The target is a multi-ubiquitin domain-containing protein from Hyphomicrobiales bacteria, and the sequence used here may be just one domain of it. Its binding site centres on a helix, flanked by strands and loops, that offers both nonpolar patches and acidic side chains.

Target sequence: MSNNEDKDHPGGGRGLGGNPGQGGEHGGGDDHGGGPDKTVNLFVNEKPVTVPDKKQTGLSIKQAAIAQHVPIQLDFVLSIERGGGKTELIGDDQKITVHDGDRFLAIPNDDNS

The starting design was a helical minibinder of 63 residues: PSYRAIVARLSPADRAELDRLLADFLAWADRFNAAGGTPDEPEFVRELRRHFARLDAIFRRGQ

The predicted pose of the binder on its target:
């Protein structure tokens, strides 16, 4: 399994060797046409997170992070790091265009504090 | 509206469904990762997109 990741370039062909089936069962999903244009690879709390496209919200970024094993909860407060040590809060329903390498910080809601 | 505001408007049944949906998807993601799957694979992206659609459907009931 797995070492085809550094060969994601072969995606130029639709018949790129299929699912490896490495001792596990295939998930229940089907191949569908009409998938997203391009995924975006960003970071939440320094952990890599992939989202399906560049149009996200604060909530959807947190959901993707949770799904990819970042130890946060949906009620955490999300911020984007802007460089120079500055951060900007991203509301749950706030639309944001994300780019590869964007860095987000999710911290607990202060109702516990 | 914020996540907290939407969740506060959900019925207890819809809140329980939300919690189950989140738990089920995370369990799937964990099995996918344990089997050597990575988040850049089309299979993961499709499941994540499906998960977002299910969340959106629940949230629309809380409007």
């Amino acid at each position: 399994m797995s070492n085809n990741e550094d060969k994601d370039h072969p995606g130029g062909g639709r018949g790129l060797g299929g699912n490896p089936g490495q001792g596990g069962e295939h998930g229940g999903g089907d191949d569908h046409g009409g998938g997203p244009d391009k995924t975006v690879n960003l970071f939440v709390n320094e952990k890599p997170v992939t989202v399906p496209d560049k149009k996200q919200t604060g909530l959807s970024i947190k959901q993707a992070a949770i799904a990819q094993h970042v130890p946060i909860q949906l009620d955490f407060v999300l911020s984007i790091e802007r460089g120079g040590g500055k951060t900007e809060l991203i509301g749950d329903d706030q639309k944001i265009t994300v780019h590869d390498g964007d860095r987000f910080l999710a911290i607990p809601n202060d109702d516990n504090s | 509206p914020s996540y907290r505001a939407i969740v506060a408007r959900l019925s207890p049944a819809d809140r329980a469904e939300l919690d189950r949906l989140l738990a089920d998807f995370l369990a799937w993601a964990d099995r996918f990762n344990a089997a050597g799957g990575t988040p850049d694979e089309p299979e993961f992206v499709r499941e994540l997109r499906r998960h977002f659609a299910r969340l959106d459907a629940i949230f629309r009931r809380g409007q």

All structures and outcomes here came from a prediction model, so real binding may differ. Each trial mutated the binder and was compared with the parent sequence, the best design up to that point.

The first trial combined L22->P and R49->Y, and it ranked worse. In the binder's second helix, L22 had only grazed target Q63 and L74. In its third, R49 had rested on target P52 and formed a salt bridge with D53. The model could not place the variant reliably. Proline may have disrupted the helix, though losing the charge pair could also have mattered.

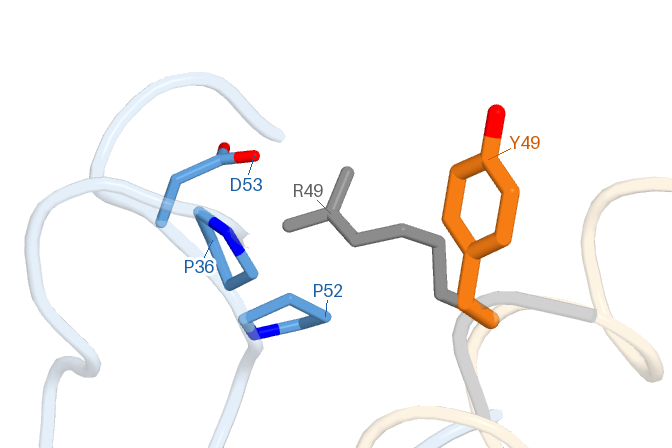
R49->Y laid onto the earlier pose, with the old side chain gray, the new one orange, and target P36, P52 and D53 blue. Only one of the repeated predictions is pictured each time, with dashes for its possible hydrogen bonds; the text follows the consensus of the predictions, so the two can differ.

R4->L with H51->F also ranked worse. R4, in the first helix, had made a salt bridge to target D75, while H51, in the third, had hydrogen-bonded to target Q63. Neither nonpolar replacement could supply those interactions, which may explain why the binding position became uncertain.

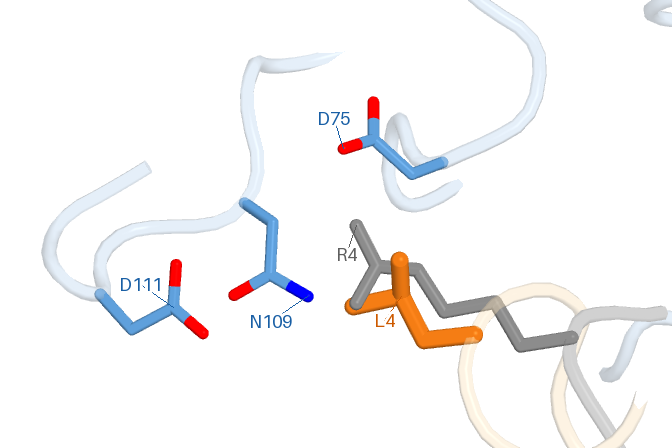
R4->L beside target D75, N109 and D111.

L22->E alone left the ranking about the same. The pose shifted, but glutamate brushed target Q63 and L74 as lightly as leucine had. This position apparently tolerated a charge, and the starting design remained the parent sequence.

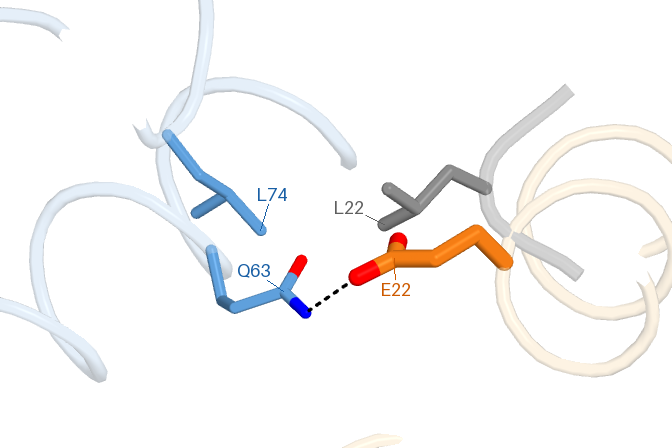
L22->E near target Q63 and L74.

With L48->M and R49->L, the binder was more likely to bind, by the model. Both third-helix positions stayed against target P52, although position 48 lost target A64 and position 49 gave up its salt bridge to D53. Binder P39 also reached target T50. Nonpolar cover for the proline ring may have been worth more than the charge pair. Neither mutation could be credited alone, and both were carried forward.

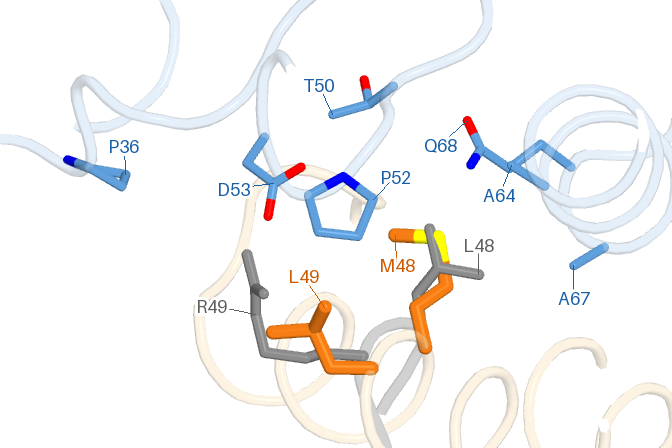
L48->M and R49->L around target T50, P52, D53 and A64.

Pairing L26->G with N33->Y made little difference to the ranking. In the second helix, glycine gave up leucine's contacts with target I66 and A67. Tyrosine traded asparagine's hydrogen bond to target H69 for one to the A67 backbone, and leaned against H69. A gain may have offset a loss; the pair was not kept.

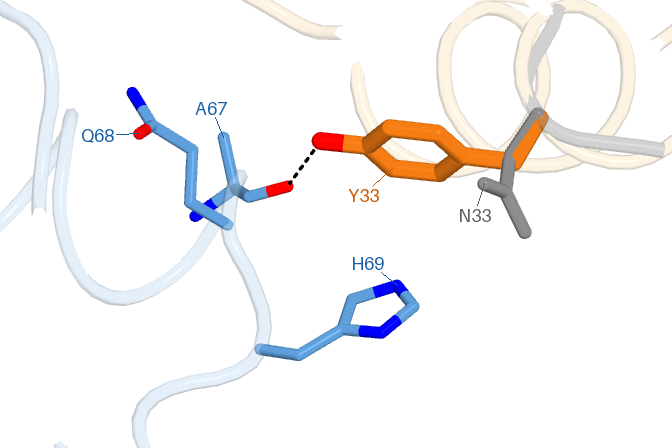
N33->Y near target A67, Q68 and H69, with the old binder laid onto the new pose.

R4->Y together with F52->T ranked far worse. Binder R4 had touched target N109 and paired with D75, while binder F52 had spanned target P52, S60 and Q63. No dependable complex emerged, plausibly because the variant lost both a positive charge and a broad ring at the centre of the interface.

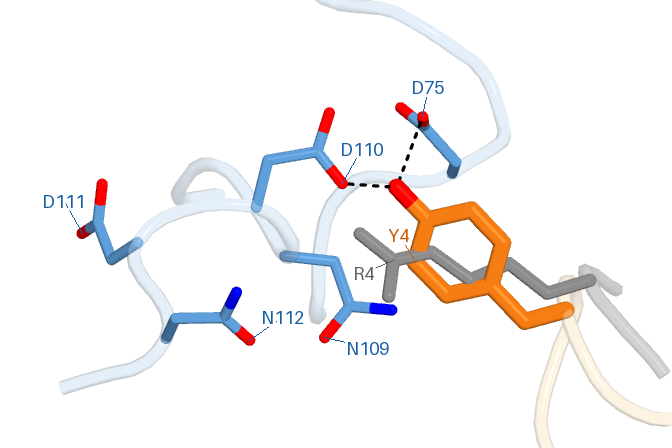
R4->Y beside target D75, N109 and D111.

On its own, Y3->V made the binder far less likely to bind, by the model. This first-helix tyrosine had lain against target L59, L74 and D75, with a backbone hydrogen bond to D92. With valine, the model found no convincing placement. The short, branched side chain probably could not fill the same space.

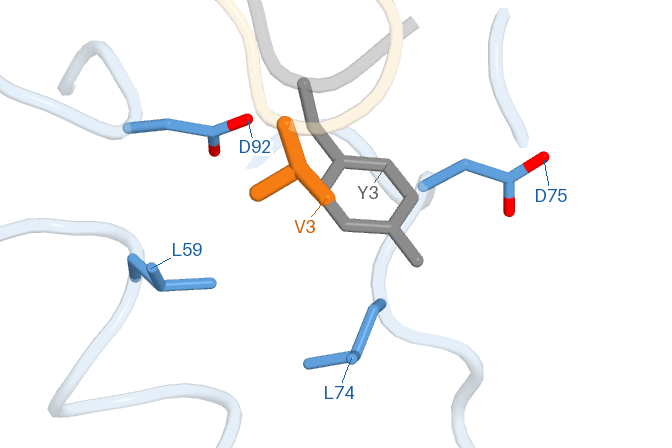
Y3->V among target L59, L74, D75 and D92.

The trial of R4->T and E41->Q came out worse in the ranking. Threonine kept only a faint contact with target D75, where arginine had made a salt bridge. Binder position 41, in a loop, had no lasting contact before or after, so the lost charge pair was the likelier cause.

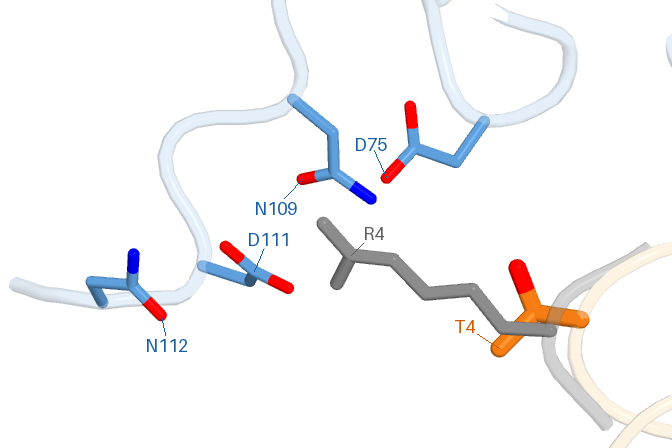
R4->T near target D75, N109 and D111.

Combining L26->G with M48->L ranked far worse. Binder L26 had covered target I66 and A67, and M48 had met target P52; the variant had no reliable pose. Glycine removes a side chain and tends to destabilize helices. It had been tolerated alongside Y33 and M48, so its cost may have depended on the support around it.

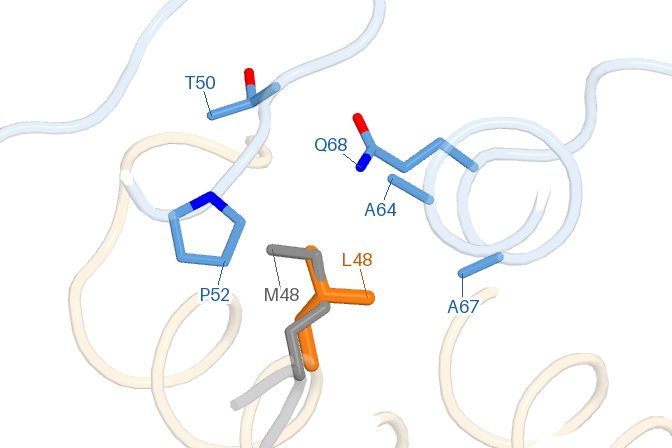
M48->L near target P52, A64 and A67.

E41->T plus L49->Y lowered the predicted likelihood of binding. Binder position 41 again stayed clear of the target. Tyrosine kept leucine's contact with target P52, reached P36 and hydrogen-bonded to D53. These added contacts did not explain the decline, a reminder that touching more of the target need not improve a design.

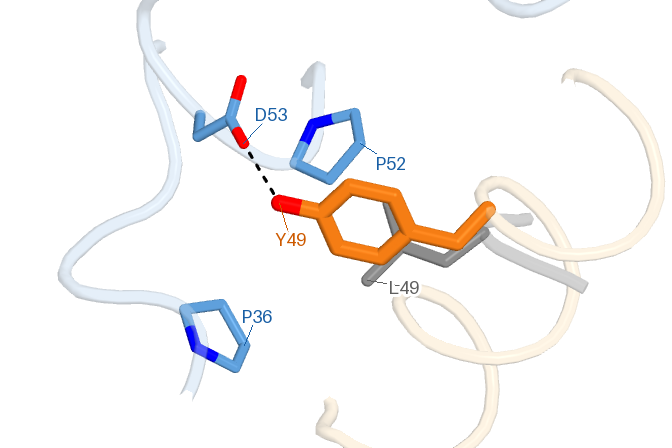
L49->Y beside target P36, P52 and D53.

The single mutation F25->K ranked far worse. From the second helix, phenylalanine had rested on target A67, and with lysine the model could not settle on a complex. A charged side chain probably suited that nonpolar spot poorly, and the ring may also have supported the binder's own fold.

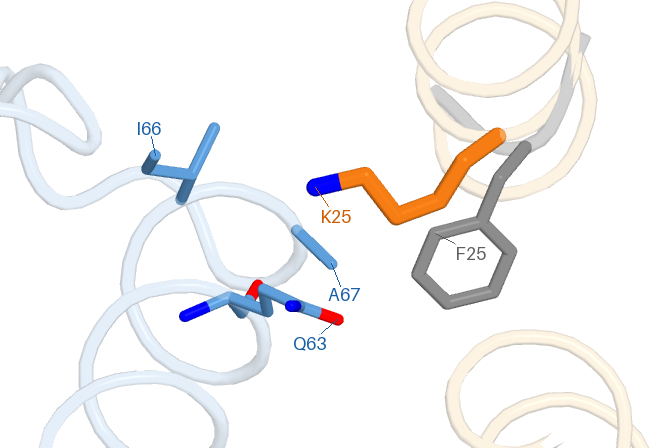
F25->K laid onto the earlier pose, near target Q63, I66 and A67.

N33->M with I replacing leucine at position 49 (L49->I) made the binder far more likely to bind, by the model. Methionine lay against target H69, and binder D30 took over hydrogen bonding to that histidine from N33. Isoleucine stayed on target P52, while binder P39 lost target T50. Giving H69 both a nonpolar neighbour and a polar partner may have helped, as might isoleucine's different shape. Both mutations entered the parent sequence.

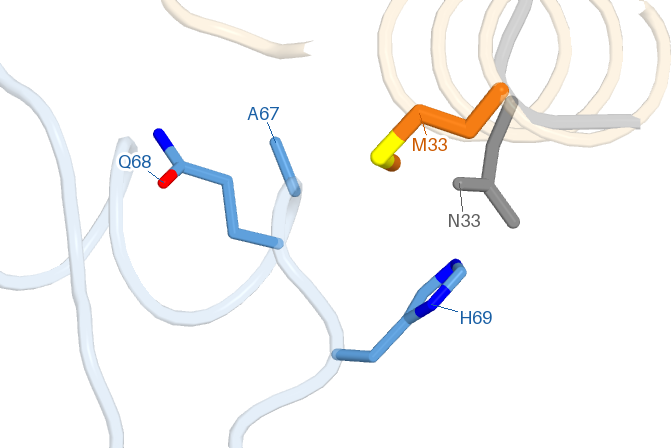
N33->M near target A67, Q68 and H69, with the old binder laid onto the new pose.

Y3->K and P39->S together ranked far worse. Lysine lost the tyrosine's contacts around target L59 and L74 and merely skimmed N109. The pose moved, and binder R4 lost its salt bridge to target D75. Serine, in the binder's loop, kept proline's contact with target Q68 and added a hydrogen bond, while binder L22 settled against target Q63. Given the earlier valine result, removing Y3 was the more probable cause.

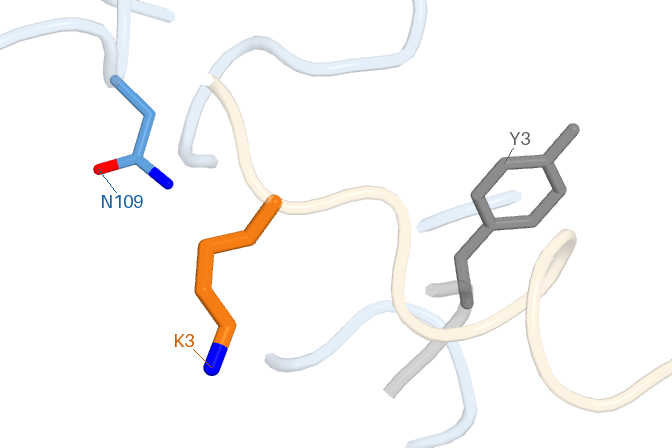
Y3->K near target N109, with the old binder laid onto the new pose.

For L55->F, the ranking was far better. In the third helix, phenylalanine kept leucine's contacts with target L59 and Q63 and extended to L74. Binder F59 gained target D92 and the binder's terminal Q63 met target D93, although binder H51 lost its hydrogen bond to target Q63. The larger ring probably filled the space by the target's leucines more completely. This lone mutation accounted for the gain and was carried forward.

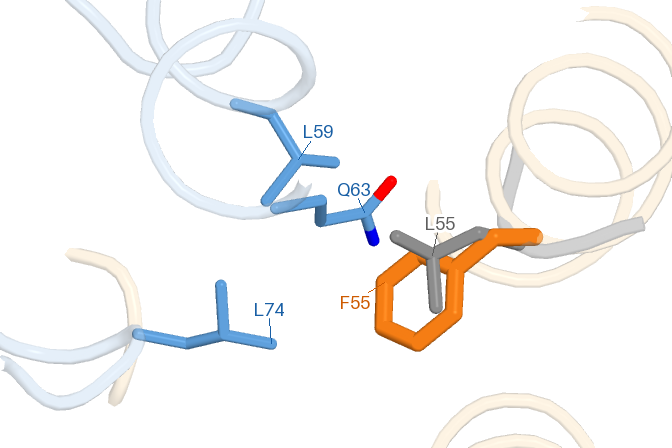
L55->F against target L59, Q63 and L74.

M48->L with binder Q63->E was less likely to bind, by the model. Leucine touched target P52 and A64, where methionine had touched V51 and P52. Glutamate put a negative charge close to target D93, and binder F59 lost target D92. Repulsion was a plausible cause, though the leucine may have contributed.

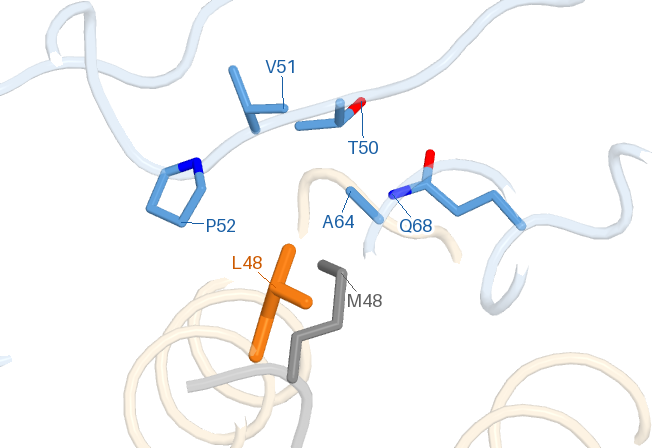
M48->L among target V51, P52 and A64.

R4->K and V45->A ranked about level with the parent sequence, which stayed in place. Lysine kept the salt bridge to target D75 and touched N112, but lacked arginine's bridge to D111. Alanine, in the third helix, still reached target P52. Unlike the earlier replacements at position 4, lysine preserved the positive charge, which suggested that charge mattered more than arginine's exact shape.

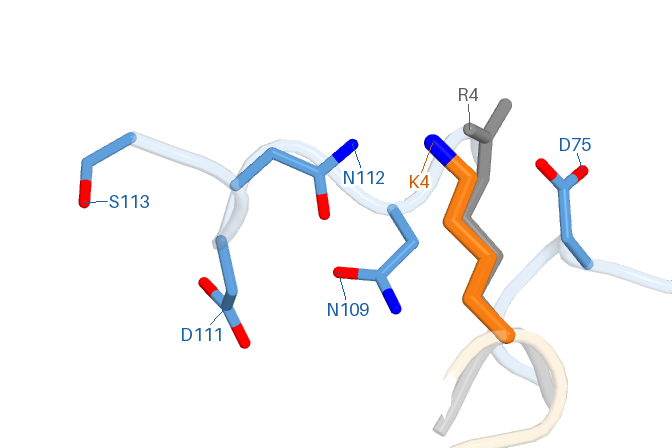
R4->K near target D75, D111 and N112.

M48->I produced no clear change in rank and was not kept. Isoleucine held on to target P52 and exchanged V51 for A64. Binder P39 regained target T50, while binder M33, F44 and F59 lost target H69, Q68 and D92, respectively. The interface seemed able to adjust to this branched nonpolar side chain.

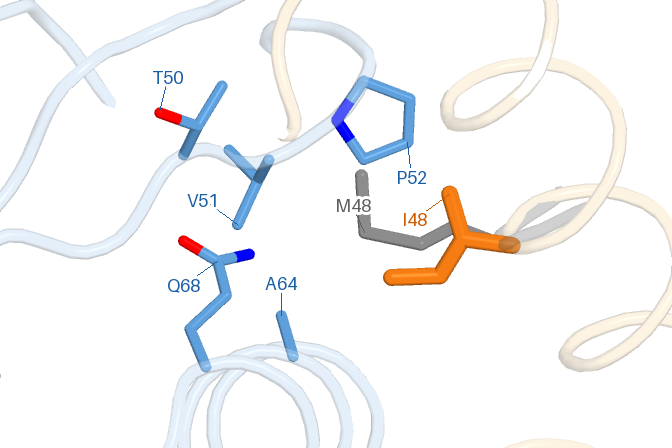
M48->I among target V51, P52 and A64.

With P42->H and F59->Y, the binder was about as likely to bind, by the model. Binder position 42, at the start of the third helix, made no stable contact either way. Tyrosine stayed against target L59 but lost D92, and binder H51 recovered its hydrogen bond to target Q63. The extra hydroxyl brought no evident benefit, and neither mutation was retained.

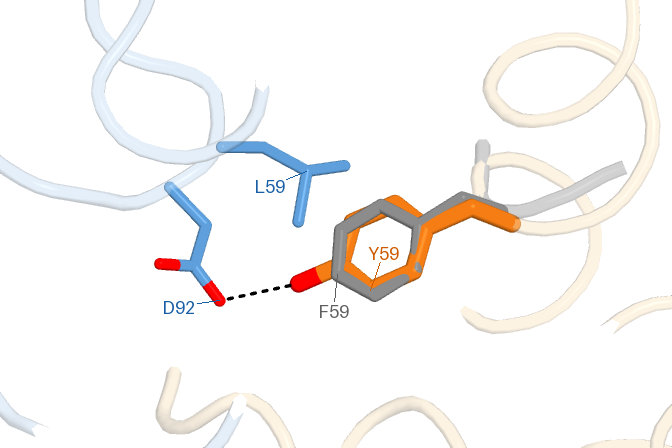
F59->Y beside target L59 and D92.

The best design overall was the one that emerged from the L55->F trial, carrying N33->M, L48->M, R49->I and L55->F relative to the start. It ranked far better than the starting design, and its interface was predicted with confidence.

Final sequence: PSYRAIVARLSPADRAELDRLLADFLAWADRFMAAGGTPDEPEFVREMIRHFARFDAIFRRGQ

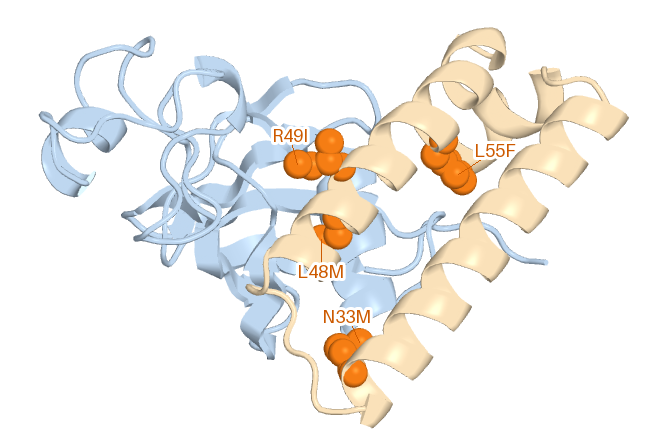
The final complex, with the target pale blue, the binder pale orange and side chains that differ from the start as orange spheres.

For this target, the predictions favored aromatic side chains at binder positions 3 and 55, against target L59 and L74, and at 25, over target A67. The best design also kept binder F52 across target P52, S60 and Q63, and binder L26 against target I66 and A67, although neither was tested alone. Around target P52, the model preferred methionine or isoleucine at binder position 48 and isoleucine at 49, the latter introduced together with M33, which joined binder D30 at target H69. Binder position 4 did best with a positive charge facing target D75.

The predictions argued against shrinking Y3, putting lysine at binder position 3 or 25, or neutralizing position 4. With less certainty, they also discouraged proline or glycine within the second helix, tyrosine at 49, and an acidic side chain near target D93.